Client: The target is the cAMP-binding domain of CRP or a regulatory subunit of cAMP-dependent protein kinases, from Bacteroidota.

Target sequence: MHELLHRYFQEKTDVDPATFETIRAYFEPKKVRRNEVLLSAGDVCRHHYFVTKGCIRIYTLTPEGQELTRYFTFEGKFGTALTSLIEQQPSFEFLQAIEKSEVLVIGRDDFFQLVDTVPQFNLIYRDMLEMAYITSQKRIYGLQGESALERLRWLMRYQPKIVSRLSNKVIASYLGVTPYTLSRLKTEL

Starting minibinder sequence: ESFFERFEKKLMKLDFISFLKVMLIFLDFLFNHYLKNNPEEIKEAAKFFDKIFKKYKKKDKKKKK

Predicted structure:
């Protein structure tokens, strides 16, 4: 259950077994159904999620009601509406399992207690913030007319199995294109 | 001194985690605003934030050494 979480910390920090036991005690397992919404836009995010099986996505709706996916969280990764978690303000985004999933859940107060008291946890929080910033910038640049093919190549570099694992509809929502356009782009890979 | 210059100076004084939190919060607001409002102003704001981020990263690397 917590083996992937342990590996995550071992790869990113100098964590020792005693320190990891302190960390893991705050993470509770949860099974999540396919398409289950873990957070709705307009609600305050109170939890962070580490995926051990399946996939959670972070997405928003345009004024026209189209889905725009910001990020996919697969096995071995953390995912949440981080800005809402930090500020405790209503989220602009939804969190949704797009596959039957298993996650480790930590509450906001416990998460930030670990950030403040455990150096190894503080380090991964810094990495989370930096990555979230980078992905936010790339999302904004993509909406400003960056080539959809370039965005798809970028996505595949970071998540190599995404094209074979997820539907065209879901991937298209990340690229900001129609599923038809995505099918055409795939012939150019 | 302009508002943006004062704002940048305040950001550059923050510790790295506080800096990233502020930067992320503003970018998420920019994105939500972009979906509903003027894309040209959002494009310029995004460039401004990226410039600050890169400047901070150079400063932060020097401090650690």
């Amino acid at each position: 259950m917590h083996e992937l979480l342990h590996r995550y910390f071992q790869e990113k920090t100098d964590v020792d077994p005693a320190t990891f036991e302190t960390i893991r005690a705050y993470f509770e397992p949860k099974k999540v159904r396919r398409n289950e919404v873990l957070l709705s836009a307009g609600d305050v995010c109170r939890h962070h999620y580490f995926v051990t099986k399946g996939c959670i996505r972070i997405y928003t709706l345009t004024p026209e009601g189209q889905e725009l996916t910001r990020y996919f969280t697969f096995e071995g990764k953390f995912g949440t509406a981080l800005t809402s978690l930090i500020e405790q303000q209503p989220s602009f985004e939804f969190l949704q399992a797009i596959e039957k999933s298993e996650v480790l859940v930590i509450g906001r107060d416990d998460f930030f207690q670990l950030v403040d008291t455990v150096p190894q946890f503080n380090l991964i929080y810094r990495d989370m913030l930096e990555m979230a910033y980078i992905t936010s910038q790339k999302r904004i640049y993509g909406l400003q007319g960056e080539s959809a093919l370039e965005r798809l190549r970028w996505l595949m570099r970071y998540q190599p199995k995404i094209v074979s694992r997820l539907s065209n509809k879901v991937i298209a929502s990340y690229l900001g294109v129609t599923p038809y356009t995505l099918s055409r782009l795939k012939t150019e890979l | 001194e302009s508002f943006f210059e004062r704002f940048e100076k305040k950001l550059m004084k923050l510790d790295f985690i506080s800096f990233l939190k502020v930067m992320l919060i503003f970018l998420d607001f920019l994105f939500n605003h972009y979906l509903k409002n003027n894309p040209e102003e959002i494009k310029e704001a995004a460039k401004f934030f990226d410039k600050i981020f890169k400047k901070y990263k150079k400063k932060d690397k020097k401090k650690k050494k």

Consultant: Every structure here, like every gain, loss or neutral effect, is computed rather than measured.

Client: What does F53Y do to the starting binder?

Consultant: It is predicted to be beneficial, and this design becomes the reference. Phe53, in the binder's third helix, rests against the target's Glu130 and Tyr133. Tyrosine keeps both contacts and adds a hydrogen bond to Glu130, which probably explains the gain.

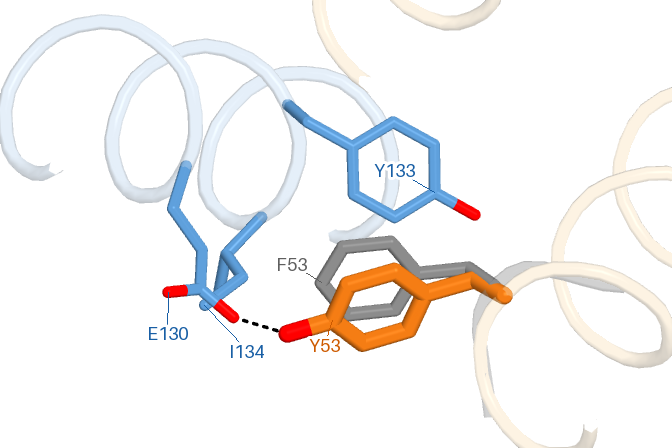
F53Y is shown with the old side chain in gray, the new one in orange, and target Glu130, Tyr133 and Ile134 in blue. Throughout, dashed lines are the polar contacts of just the one model drawn; the text counts only contacts that most of the models share.

Client: And adding K36I?

Consultant: Predicted binding is much weaker, so the reference stays. Both lysine and isoleucine at this second-helix position touch the target's Pro63, and binder Asp60 even gains a salt bridge to target Arg126. The contacts don't explain the drop.

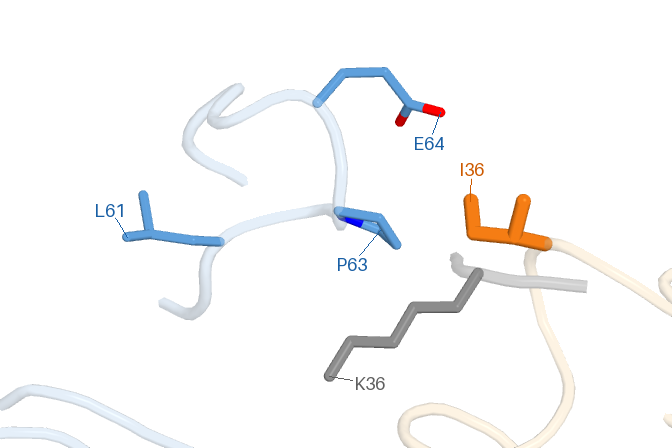
K36I is shown near target Leu61, Pro63 and Glu64.

Client: How about F16N/I25F/K57Y?

Consultant: That design is a poorer predicted binder. Binder Phe16 touches target Glu130, whereas asparagine meets target Arg126. Binder Ile25 lies against target Glu87, while phenylalanine only grazes target Thr83. K57Y removes a salt bridge to Glu130, and binder Tyr53 loses its packing there too. Loosening the hold on Glu130 is a plausible cause, though no substitution is isolated.

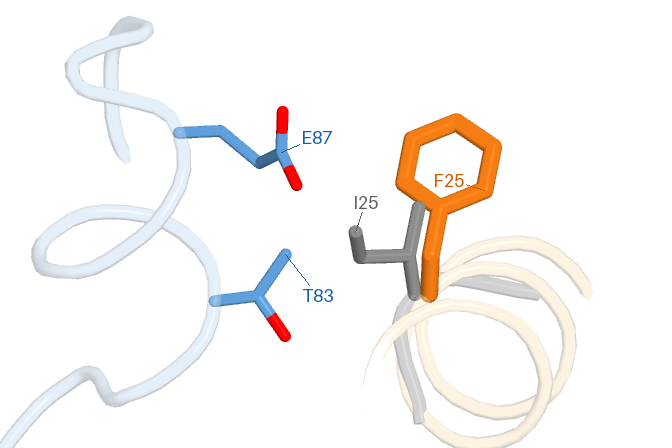
I25F is shown beside target Thr83 and Glu87.

Client: What happens with K43A?

Consultant: It is predicted to be neutral and is not kept. Lys43, in the binder's third helix, leans on target Gln144, which alanine scarcely reaches. That contact seems to contribute little.

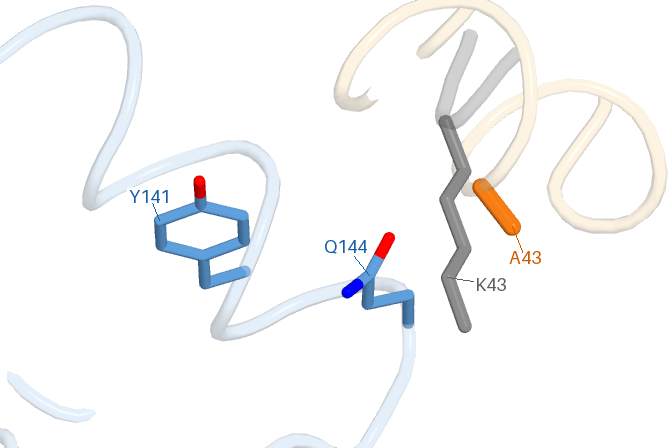
K43A is shown with target Tyr141 and Gln144.

Client: And K21E/K36N/K47Q?

Consultant: Predicted binding is about the same, so the reference stands. Binder Glu21 keeps lysine's contacts with target Ile86 and Leu129 and hydrogen-bonds to target Tyr125. Binder Asn36 only brushes target Thr62 and Pro63, and binder Gln47 gains a faint contact with target Tyr141. Unless effects cancel, none of these lysines is essential, suggesting that the K36I penalty has more to do with isoleucine than with lost charge.

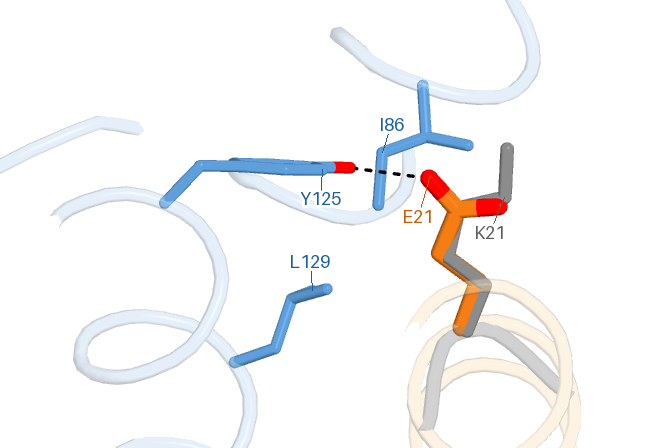
K21E is shown with target Ile86, Tyr125 and Leu129.

Client: What about L27M/K36I/D50L?

Consultant: The combination is predicted to be strongly deleterious. Binder Met27 retains leucine's contacts with target Tyr133, Ser136 and Gln137 and also reaches Ile140. Binder Leu50 settles against Gln137, which aspartate only skims. These added contacts don't account for the loss, but K36I is very costly alone and could be enough.

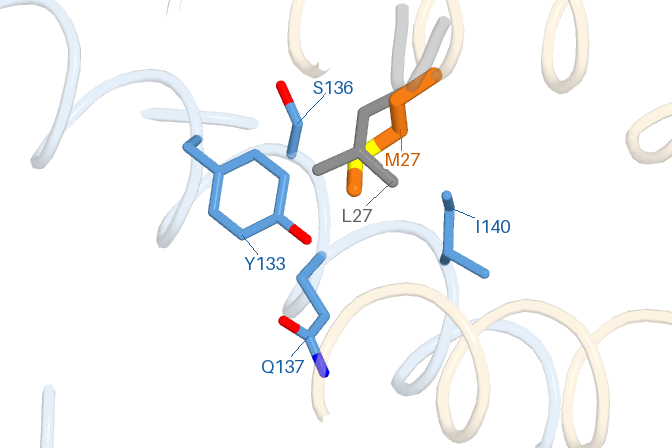
L27M is shown with target Tyr133, Ser136, Gln137 and Ile140.

Client: How does L24Y/K43Y/K57Y fare?

Consultant: Predicted binding is weaker. Binder Tyr24 keeps leucine's contacts with target Leu82 and Ala132 and adds Tyr133, while binder Tyr43 reaches target Tyr141 as well as Gln144. However, target Glu130 again loses its salt bridge and its packing with binder Tyr53. That may outweigh the additions, or tyrosine may be too bulky at binder position 24.

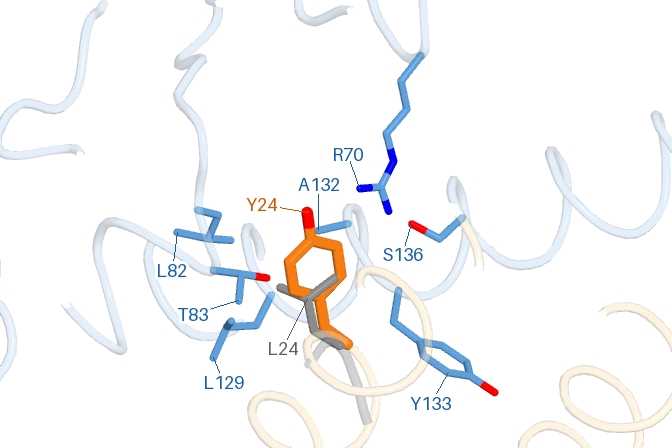
L24Y is shown among target residues including Leu82, Ala132 and Tyr133.

Client: And I25K/L35F/K43L?

Consultant: This is a better predicted binder and becomes the reference, retaining F53Y. Binder residue 25 shifts from target Glu87 to Thr83. Binder Phe35 spans Thr62 and Leu68 on the target's strands, where leucine meets only Leu68. Binder Leu43 lies against target Tyr141 as well as Gln144. Broader nonpolar packing may be responsible, but the credit can't be divided.

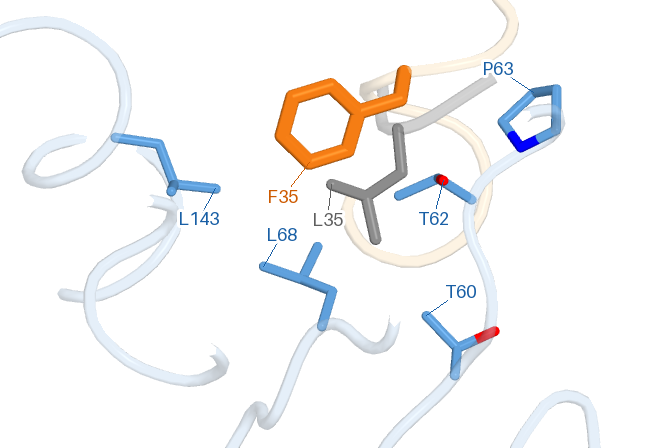
L35F is shown with target residues including Thr62 and Leu68.

Client: What does L27Q/N32K/F35Y do to that reference?

Consultant: It is predicted to be neutral and is not carried forward. Binder Gln27 keeps leucine's neighbors and adds a hydrogen bond to target Gln137. Binder Lys32 still touches target Phe92 but loses asparagine's hydrogen bond to target Thr60 and contact with target Glu93. Binder Tyr35 sits much as phenylalanine does. The gains and losses may offset each other.

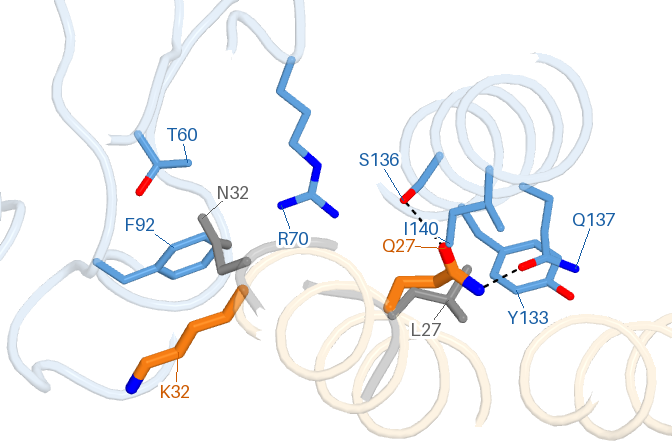
L27Q and N32K are shown with target residues including Thr60, Phe92 and Gln137.

Client: How about M23L/L24T/D50V?

Consultant: It is a much poorer predicted binder. Binder Leu23 touches target Tyr133, as methionine does. Binder Thr24 gives up leucine's contacts with target Leu82 and Ala132 for a backbone hydrogen bond with Thr83. Binder Val50 loses the hydrogen bond that aspartate makes to target Tyr141 in this reference. A small polar residue in a hydrophobic site, the missing bond, or both could be responsible.

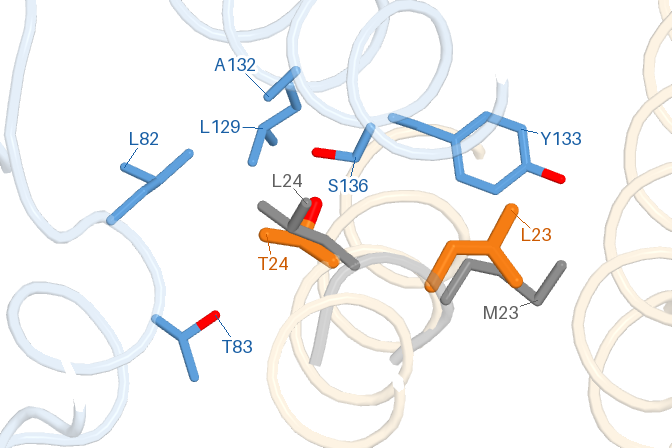
L24T and M23L are shown with target residues including Leu82, Thr83, Ala132 and Tyr133.

Client: And F35Y/I42N/K57A?

Consultant: Together they are predicted to be deleterious. Binder Tyr35 keeps target Thr62 but trades Leu68 for Pro63, and binder residue 42 hardly reaches target Ile140 either way. Binder Ala57 cannot form the salt bridge to target Glu130. Every design so far lacking that lysine fares worse, which implicates the bridge, although each carries other substitutions.

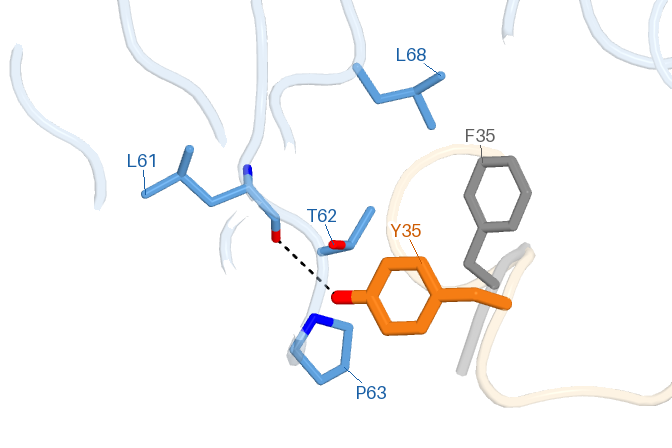
F35Y is shown with target Leu61, Thr62, Pro63 and Leu68.

Client: What is the effect of K25P?

Consultant: Predicted binding is far weaker. Proline touches target Thr83, as lysine does, but neighboring binder Leu24 loses contact with target Leu82. Proline lacks the backbone amide hydrogen needed within a helix, so it probably distorts the binder's second helix at the heart of the interface.

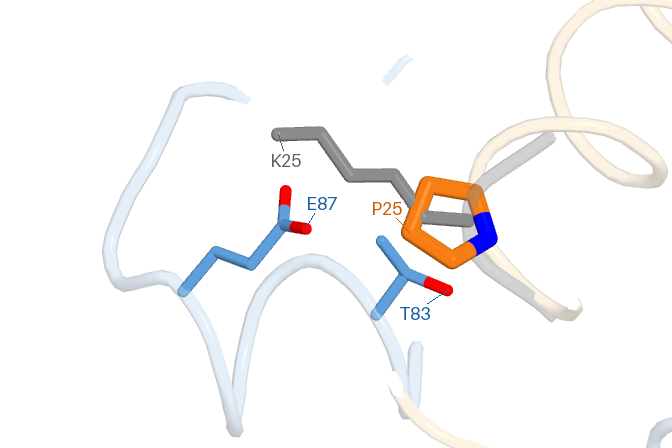
K25P is shown beside target Thr83 and Glu87.

Client: What about L27N/D28E/Y53L?

Consultant: That design is predicted to be strongly deleterious. Binder Asn27 keeps leucine's contacts and hydrogen-bonds to target Gln137. Binder Glu28 preserves aspartate's salt bridge to target Arg70 and hydrogen bond to target Thr83, but its negative charge sits near target Glu93. Binder Leu53 still meets target Tyr133 but loses both packing and hydrogen bonding with Glu130. Repulsion and the lost Glu130 contacts may both contribute.

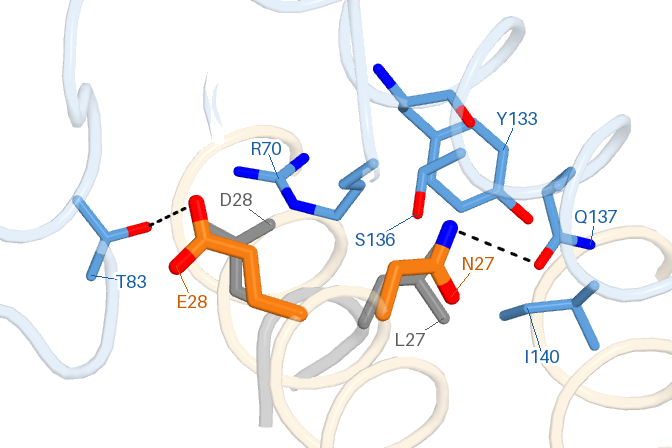
L27N and D28E are shown with target residues including Arg70, Thr83 and Gln137.

Client: And I52V?

Consultant: Predicted binding is essentially unchanged, and the reference stays. Neither side chain at this third-helix position makes a lasting contact with the target.

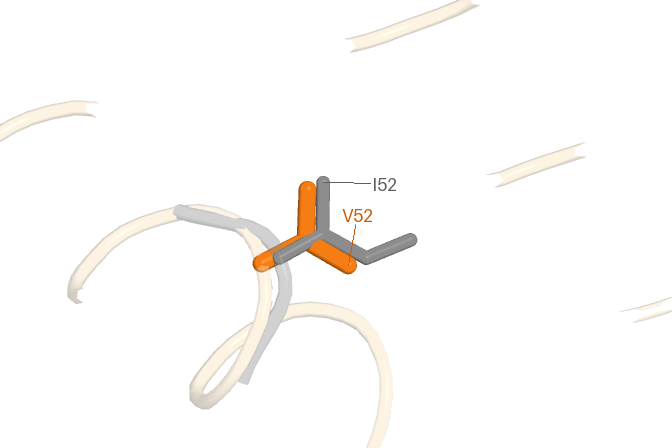
I52V is shown with no target residue close enough to draw.

Client: How does L20I fare?

Consultant: It is predicted to be neutral and is not kept. Binder Leu20 rests against target Leu129 and Glu130; isoleucine does too and also reaches Tyr133. The site appears to accept either hydrophobic shape.

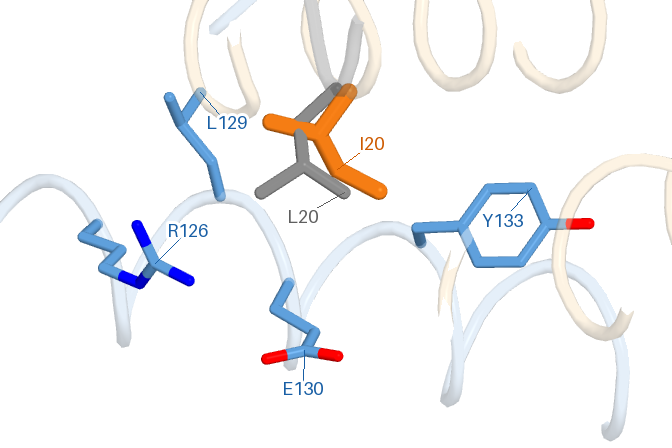
L20I is shown with target Arg126, Leu129, Glu130 and Tyr133.

Client: Which design is best overall?

Consultant: The one carrying I25K/L35F/K43L/F53Y. It is a far better predicted binder than the start, with a confidently modelled interface.

Its sequence is: ESFFERFEKKLMKLDFISFLKVMLKFLDFLFNHYFKNNPEEILEAAKFFDKIYKKYKKKDKKKKK

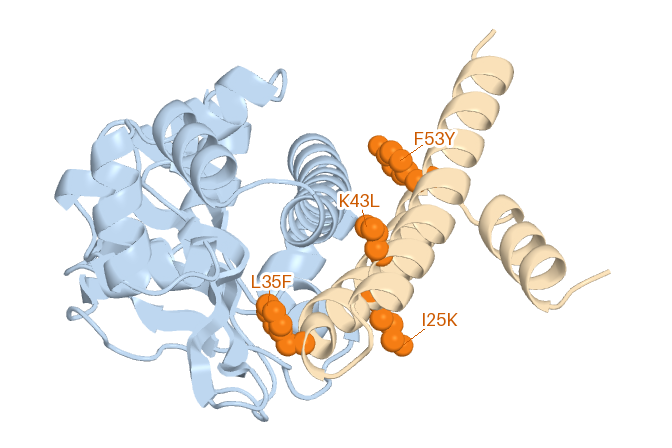
The final complex is shown with the target in pale blue, the binder in pale orange, and side chains that differ from the start as orange spheres.

Client: So what does this target want from a binder?

Consultant: The predictions favor an unbroken second helix that lays binder Leu20, Leu24, Leu27 and Phe31 against the target's helices, with binder Asp28 pairing with target Arg70. From the binder's third helix, they favor Tyr53 hydrogen-bonding to target Glu130, probably helped by Lys57's positive charge and perhaps by Asp50's bond to target Tyr141. Binder Lys25, aromatic Phe35 and hydrophobic Leu43 are favored as a set.

On the binder, they argue against proline at 25 and isoleucine at 36. Less certainly, because the substitutions come in groups, they disfavor threonine or tyrosine at 24, a longer acid at 28, hydrophobic residues at 50, and giving up either polar interaction with target Glu130.